Substitutions in a minibinder against a BrnT family toxin

The target was a BrnT family toxin from the Rhizobium/Agrobacterium group. Its site comprised an acidic helical segment, neighboring strands rich in phenylalanine, adjoining loops and the N-terminus. All structures and statements about binding came from computation, not measurement.

Target sequence: MKITFDETKRAKTLRERQLDMAHLTIDFFEHATVFEARDDRFMAIGEFDGLAVTVIFKFLGTEAISVISFRRASRKERTWI

Starting binder, 85 residues: SIIEDALEEVLEEVGFDPESPEEQAIKASIRETLAEFSEEDAKEILKYFKSVMKRAKKGGSSAALKKYAFMIATAKVREEKARQQ

Folding the sequences together gives this model.
Amino acid sequence: MKITFDETKRAKTLRERQLDMAHLTIDFFEHATVFEARDDRFMAIGEFDGLAVTVIFKFLGTEAISVISFRRASRKERTWI
Amino acid sequence: SIIEDALEEVLEEVGFDPESPEEQAIKASIRETLAEFSEEDAKEILKYFKSVMKRAKKGGSSAALKKYAFMIATAKVREEKARQQ
């Protein structure tokens, strides 16, 4: 599985939130709690570097995902960890 | 076959709607992909698939969650094989 993202979005997320999409791993997704969201998007809630985080993603075919958003989990979202 | 029996058992455990065309299509896709692996690796993929499915909780599409879990499971086994070399 390939984990992909928009480079401009990666740079903005790293600058504004100190979270780097390029550091997401298959292990993160293996252990996350996953929900379906609107518009063929999915939400993965889990632990990253000791932080509770939420990743929004979509499928790209059968072998890749595109990370759309990477942020700290809300208080409600943290209950799924 | 041993792998087909294992697939049926896992789907029964994680929940499978035989009346859903989407779930039937995902099952067929999983079966085709598993046939490309050794029996040992296919069993390991199914182990990861079941584990990821148990964590994928919510009221969404079961077909889409099965697609997700199977992608993770195959990636895990492929990573393990690559590390052994």
């Amino acid at each position: 599985m390939k984990i992909t993202f928009d480079e401009t979005k990666r740079a903005k997320t790293l600058r504004e939130r100190q979270l780097d999409m390029a550091h997401l791993t298959i292990d993160f997704f293996e252990h996350a709690t996953v929900f379906e969201a609107r518009d063929d998007r999915f939400m993965a809630i889990g632990e990253f570097d000791g932080l509770a985080v939420t990743v929004i993603f979509k499928f790209l075919g059968t072998e890749a995902i595109s990370v759309i958003s990477f942020r700290r989990a809300s208080r409600k979202e943290r209950t799924w960890i | 076959s041993i792998i087909e029996d294992a697939l049926e058992e896992v789907l029964e455990e994680v929940g499978f709607d035989p009346e859903s065309p989407e779930e039937q299509a995902i099952k067929a896709s999983i079966r085709e992909t598993l046939a490309e692996f050794s029996e040992e690796d296919a069993k390991e993929i199914l182990k990861y698939f079941k584990s990821v499915m148990k964590r994928a909780k919510k009221g969404g599409s079961s077909a889409a969650l099965k697609k997700y879990a199977f992608m993770i499971a195959t990636a895990k086994v492929r990573e393990e094989k690559a590390r052994q070399q």

Each mutant was made from, and compared with, the best design so far. Substitutions were always in the binder, and target residues are marked as such.

(1) Ala64 to Val and Leu65 to Tyr altered helix 4, where the alanine rested on target Phe42 and the leucine grazed target Val34. The prediction was parity in affinity. Val64 also reached target Phe59, and Tyr65 hydrogen-bonded to the backbone of target Val34, but these additions brought no evident benefit.

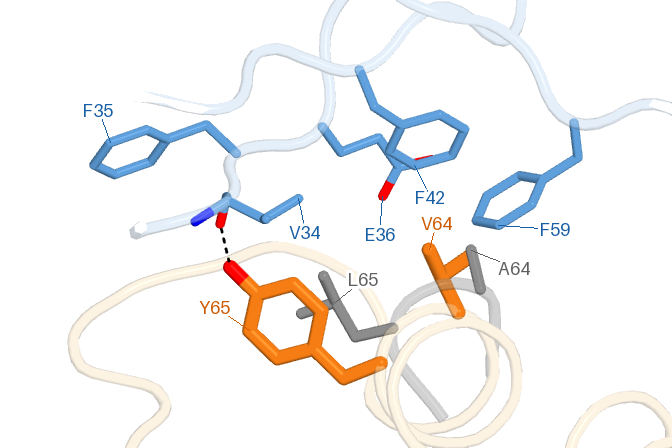
Ala64 to Val and Leu65 to Tyr near target Val34, Phe42 and Phe59, with old side chains gray, new ones orange and target residues blue. The close-ups each come from a single predicted structure, whose polar contacts are dashed; the text goes by what most predictions agree on, which may be fewer bonds.

(2) Ala64 to Ile and Leu65 to Asn were joined by Ile72 to Leu, whose original side chain lay against target Met1, Phe29 and Glu30. In predicted binding, this was a step backward. Leu72 kept those partners and Ile64 added target Glu36, but binder Lys76 lost its salt bridge to target Asp27. The altered shapes may have shifted helix 4.

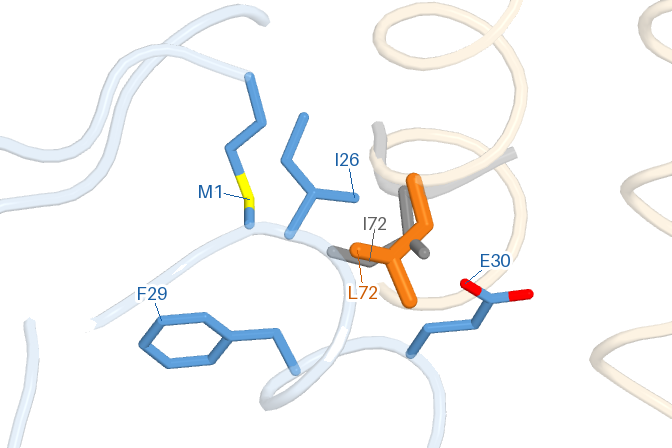
Ile72 to Leu beside target Met1, Ile26, Phe29 and Glu30.

(3) Lys67 to Arg and Tyr68 to Arg came together. The lysine touched target Phe59 and hydrogen-bonded to the backbone of target Gly61; the tyrosine nestled among target Phe29, Val34, Phe57 and Phe59, bonding to the Phe29 backbone. The mutant was predicted to bind far more weakly. It could not be placed reliably on the target, plausibly because a charge suited that hydrophobic pocket poorly.

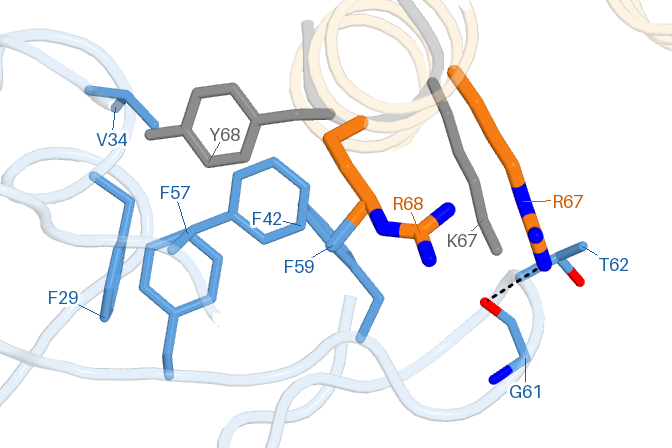
Lys67 to Arg and Tyr68 to Arg with target Phe29, Val34, Phe57, Phe59 and Gly61.

(4) Glu9 to Lys changed a residue without lasting target contact, and Lys57 to Phe one that brushed target Val34 and Phe35. Predicted binding went up, and both were carried forward. The new phenylalanine settled against target Val34, a reasonable hydrophobic match, although Lys9 could have contributed indirectly.

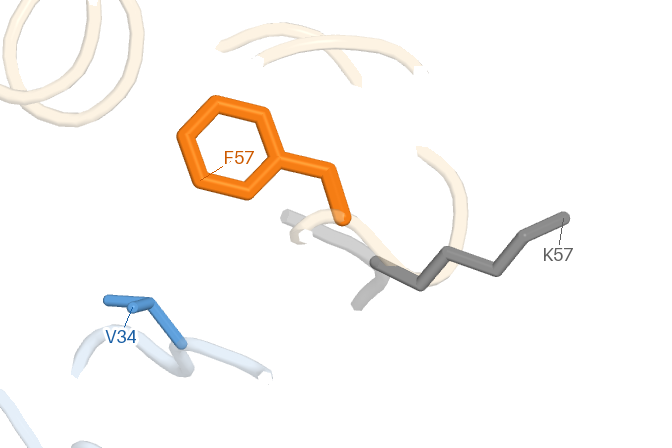
Lys57 to Phe beside target Val34.

(5) Val52 to Ile and Arg55 to Asn changed helix 3, where the valine skimmed target Glu30 and the arginine leaned on target His31. Computed binding was on par with the best design so far. Ile52 packed against target Glu30 and Asn55 bonded to its backbone, gains perhaps offset by binder Lys67 losing its contacts.

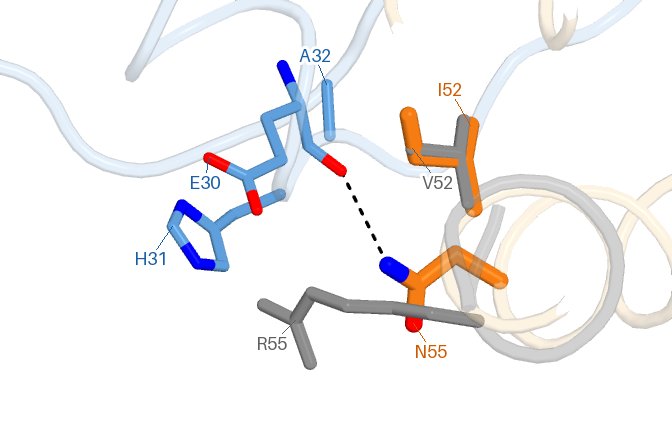
Val52 to Ile and Arg55 to Asn near target Glu30, His31 and Ala32.

(6) Arg55 to Gln, beside target His31, was paired with Glu79 to Lys, where the glutamate touched target Ile26 near the like charge of target Asp27. The pair seemed to diminish predicted affinity. Gln55 added a hydrogen bond to the target His31 backbone, but Lys79 found no stable partner, so the charge reversal yielded no salt bridge.

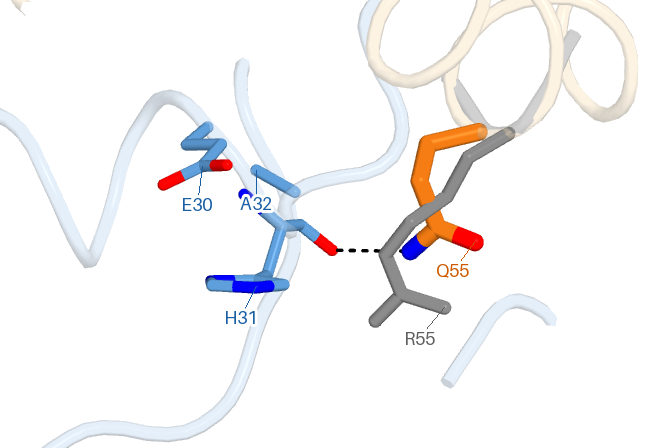
Arg55 to Gln near target Glu30, His31 and Ala32.

(7) Arg55 to Gln was next combined with Lys58 to Arg, at a loop position touching target Phe35 and Trp80. Modelled affinity showed neither gain nor loss. Gln55 repeated its hydrogen bond, while Arg58 retained only target Trp80. This suggested that Lys79 had been the costlier substitution in mutant 6.

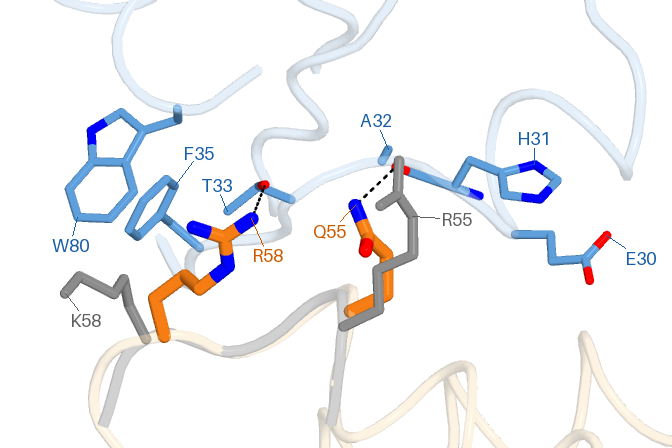
Arg55 to Gln and Lys58 to Arg near target His31, Phe35 and Trp80.

(8) Leu65 to Val replaced a residue now resting on target Phe42, and Ile72 to Trp the one against target Met1, Phe29 and Glu30. This was a large step backward in predicted binding. Trp72 additionally reached target Ile26, but Val65 kept only glancing contacts, and binder Tyr48 and Lys67 lost theirs. The bulky indole may have unseated the helix.

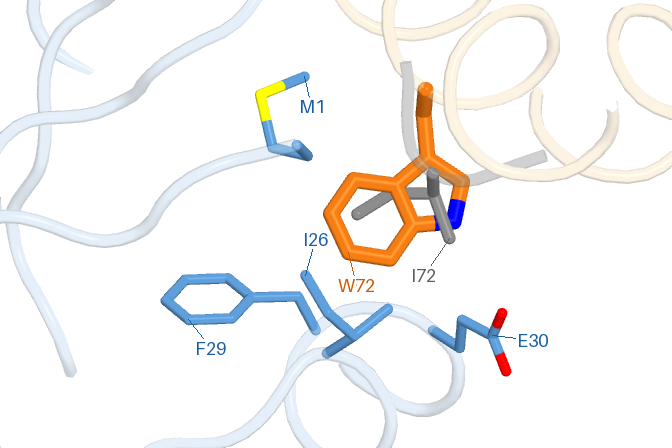
Ile72 to Trp beside target Met1, Ile26, Phe29 and Glu30.

(9) Met71 to Phe and Ala75 to Leu enlarged two residues sharing target Met1. The methionine also touched target Phe59 and Thr62 through Ala64, and the alanine target Ile26. The mutant was expected to bind more weakly. The new side chains reached target Ile65 and Lys2, respectively, but both lost target Met1, as did binder Ile72, suggesting crowding.

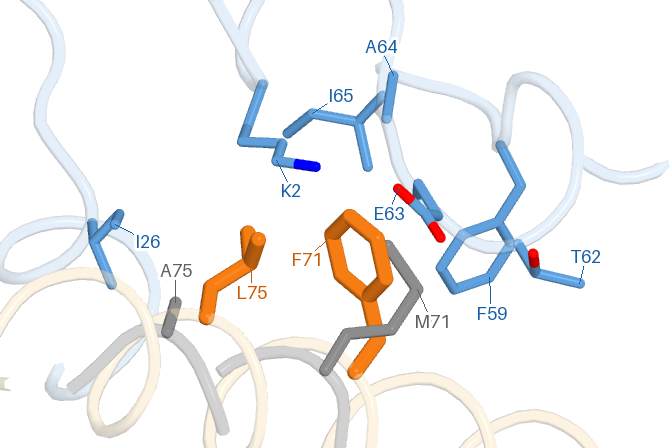
Met71 to Phe and Ala75 to Leu near target Lys2, Ile26, Phe59 and Ile65.

(10) Val14 to Asn, Glu22 to Ala and Lys66 to Tyr involved residues with no persistent target contact. Computed binding rose, and all three were retained. The replacements formed no lasting contacts either, so the interface did not explain the gain.

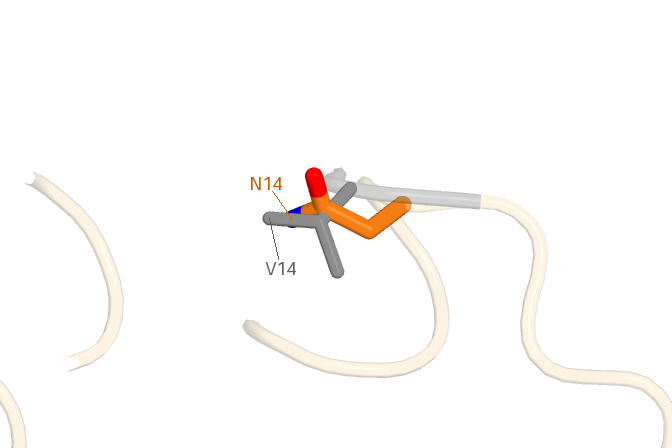
Val14 to Asn, with no target residue close enough to be drawn.

(11) Ser61 to Asp, Lys67 to Arg and Met71 to Tyr were combined. The serine now had no regular partner, while the other two lay along target Phe59 and the following loop. Predicted binding was far weaker. Asp61 approached target Glu36, Arg67 lacked the bond to target Gly61, and Tyr71 bonded to the target Thr62 backbone but lost target Glu63 and Ala64. Charge repulsion and poorer packing may both have contributed.

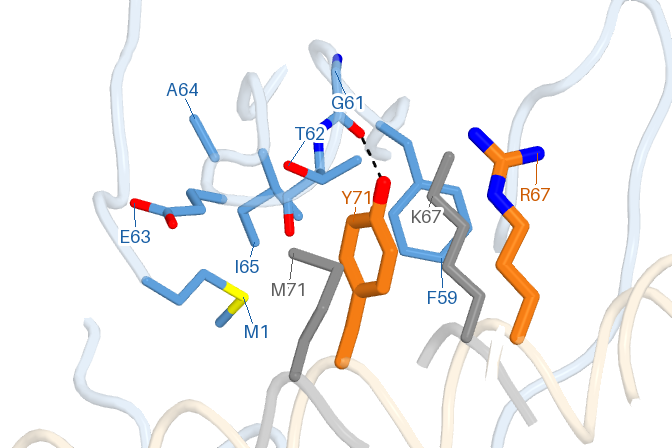
Lys67 to Arg and Met71 to Tyr near target Met1, Phe59, Gly61 and Thr62.

(12) Phe57 to Met replaced a ring touching target Val34 and Phe42, and Glu79 to Met the acid beside target Ile26 and Asp27. These seemed to leave predicted affinity intact. Met57 disengaged, while Met79 kept target Ile26 without the charge repulsion. Either the effects cancelled or neither mattered much.

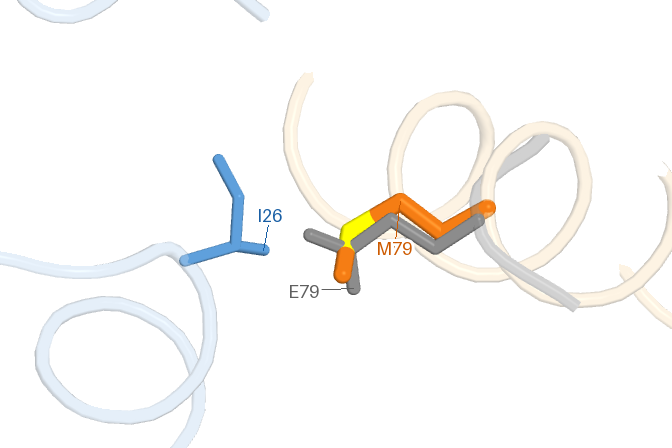
Glu79 to Met beside target Ile26.

(13) Tyr68 to Leu and Ile72 to Ala shrank the two residues sharing target Phe29. The prediction was a large loss of affinity. No reliable bound arrangement emerged, probably because the smaller side chains left the hydrophobic center underfilled.

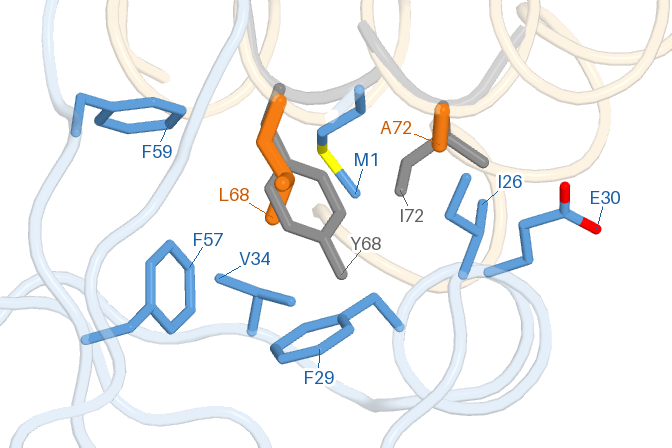
Tyr68 to Leu and Ile72 to Ala with target Met1, Phe29, Val34, Phe57 and Phe59.

(14) Ala56 to Leu changed a residue bonded backbone to backbone with target Val34. Lys76 to Arg changed one that packed against target Ile26 and Glu30 and formed salt bridges with target Asp27 and Glu30. Modelled binding took a large step backward. Leu56 touched target Val34 without the backbone bond, and Arg76 kept the salt bridges without the packing, suggesting that close fit mattered beyond charge.

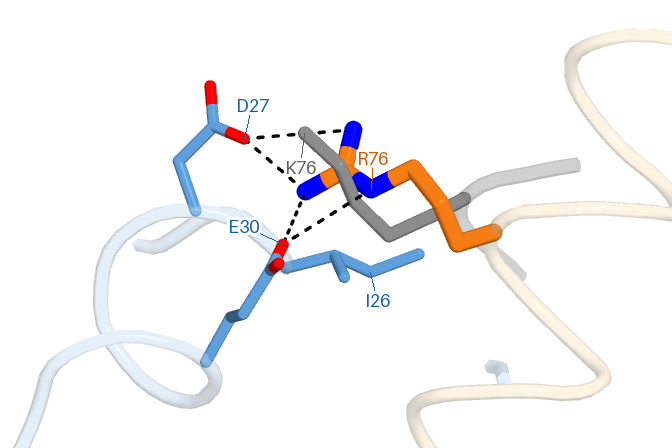
Lys76 to Arg beside target Ile26, Asp27 and Glu30.

(15) Tyr68 to Phe removed the hydroxyl from the residue bonded to the target Phe29 backbone, and Glu79 to Pro replaced the acid touching target Ile26. The mutant was predicted to bind much more weakly. Phe68 kept the packing but not the hydrogen bond, while Pro79 disengaged and may have distorted the helix. Either could have been responsible.

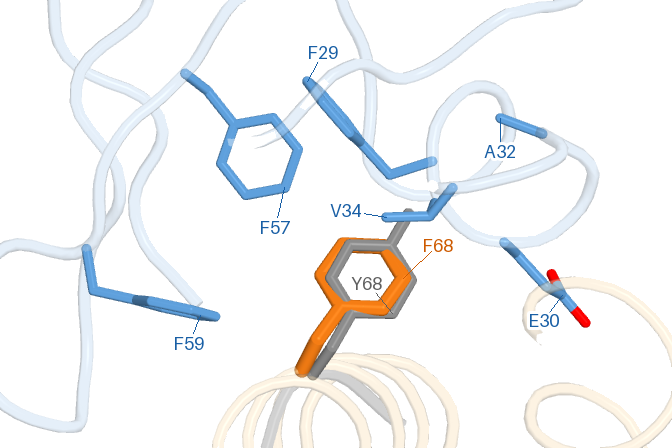
Tyr68 to Phe among target Phe29, Val34, Phe57 and Phe59.

(16) Ala56 to Trp, Phe57 to Tyr and Ile72 to Phe enlarged two residues beside target Val34 and one against target Met1, Phe29 and Glu30. Expected binding fell sharply. Trp56 reached target Phe59 and bonded to the target Phe29 backbone, Tyr57 moved toward target Phe35 and Trp80, and Phe72 traded target Glu30 for Ile26. Binder Tyr68 lost its packing on target Phe29, possibly crowded by the new rings.

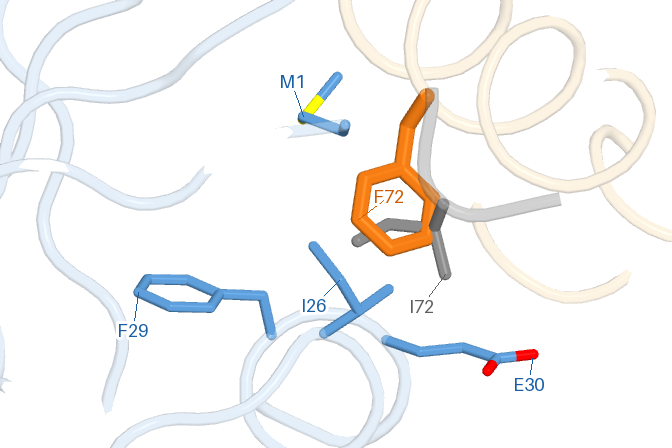
Ile72 to Phe beside target Met1, Ile26, Phe29 and Glu30.

(17) Arg55 to Asn was paired with Lys67 to Ile. The arginine now both touched target His31 and bonded to its backbone; the lysine contacted target Phe59, Gly61 and Thr62. Predicted binding was stronger, and both were kept. Ile67 only skimmed target Phe59, but Asn55 hydrogen-bonded with target Glu30 and Thr33, and binder Ala56 gained a backbone bond to target Ala32. Helix 3 may have seated more closely, although Asn55 had brought no net gain in mutant 5.

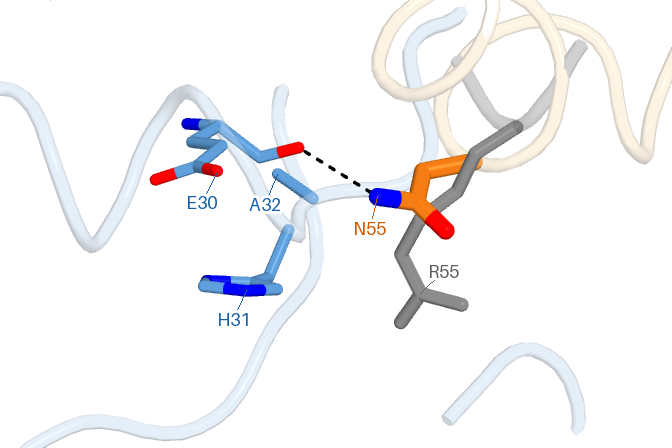
Arg55 to Asn near target Glu30, His31 and Ala32.

Mutant 17 was the best design overall, with a confidently modelled interface and far better predicted binding than the start. It carried Glu9 to Lys, Val14 to Asn, Glu22 to Ala, Arg55 to Asn, Lys57 to Phe, Lys66 to Tyr and Lys67 to Ile.

Final binder: SIIEDALEKVLEENGFDPESPAEQAIKASIRETLAEFSEEDAKEILKYFKSVMKNAFKGGSSAALYIYAFMIATAKVREEKARQQ

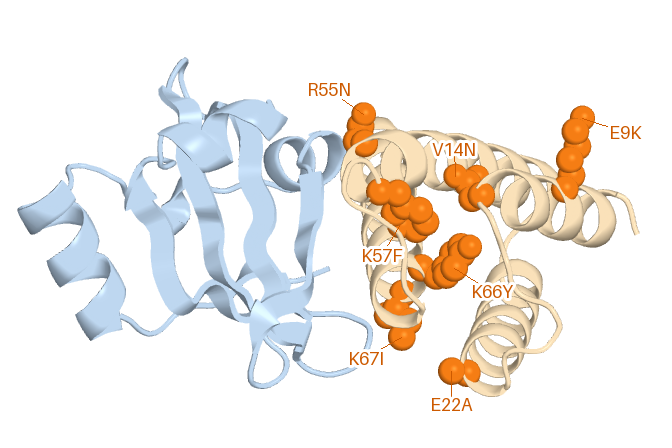
The final complex, with the target pale blue, the binder pale orange and side chains differing from the start as orange spheres.

The predictions favored a closely fitted helix 4. Binder Tyr68 filled the target's aromatic pocket and bonded to its backbone, flexible Met71, branched Ile72 and small Ala75 surrounded target Met1, and Lys76 paired with target Asp27 and Glu30. On helix 3, they favored a small Ala56 and a short, polar Asn55 along the target backbone from Glu30 to Val34. Positions 57, 58 and 67 appeared more tolerant. Although no substitution was tested alone, the predictions argued against replacing Tyr68, Ile72 or Lys76, adding bulk at 56, 71 or 75, placing an acid near target Glu36, and putting lysine or proline at 79.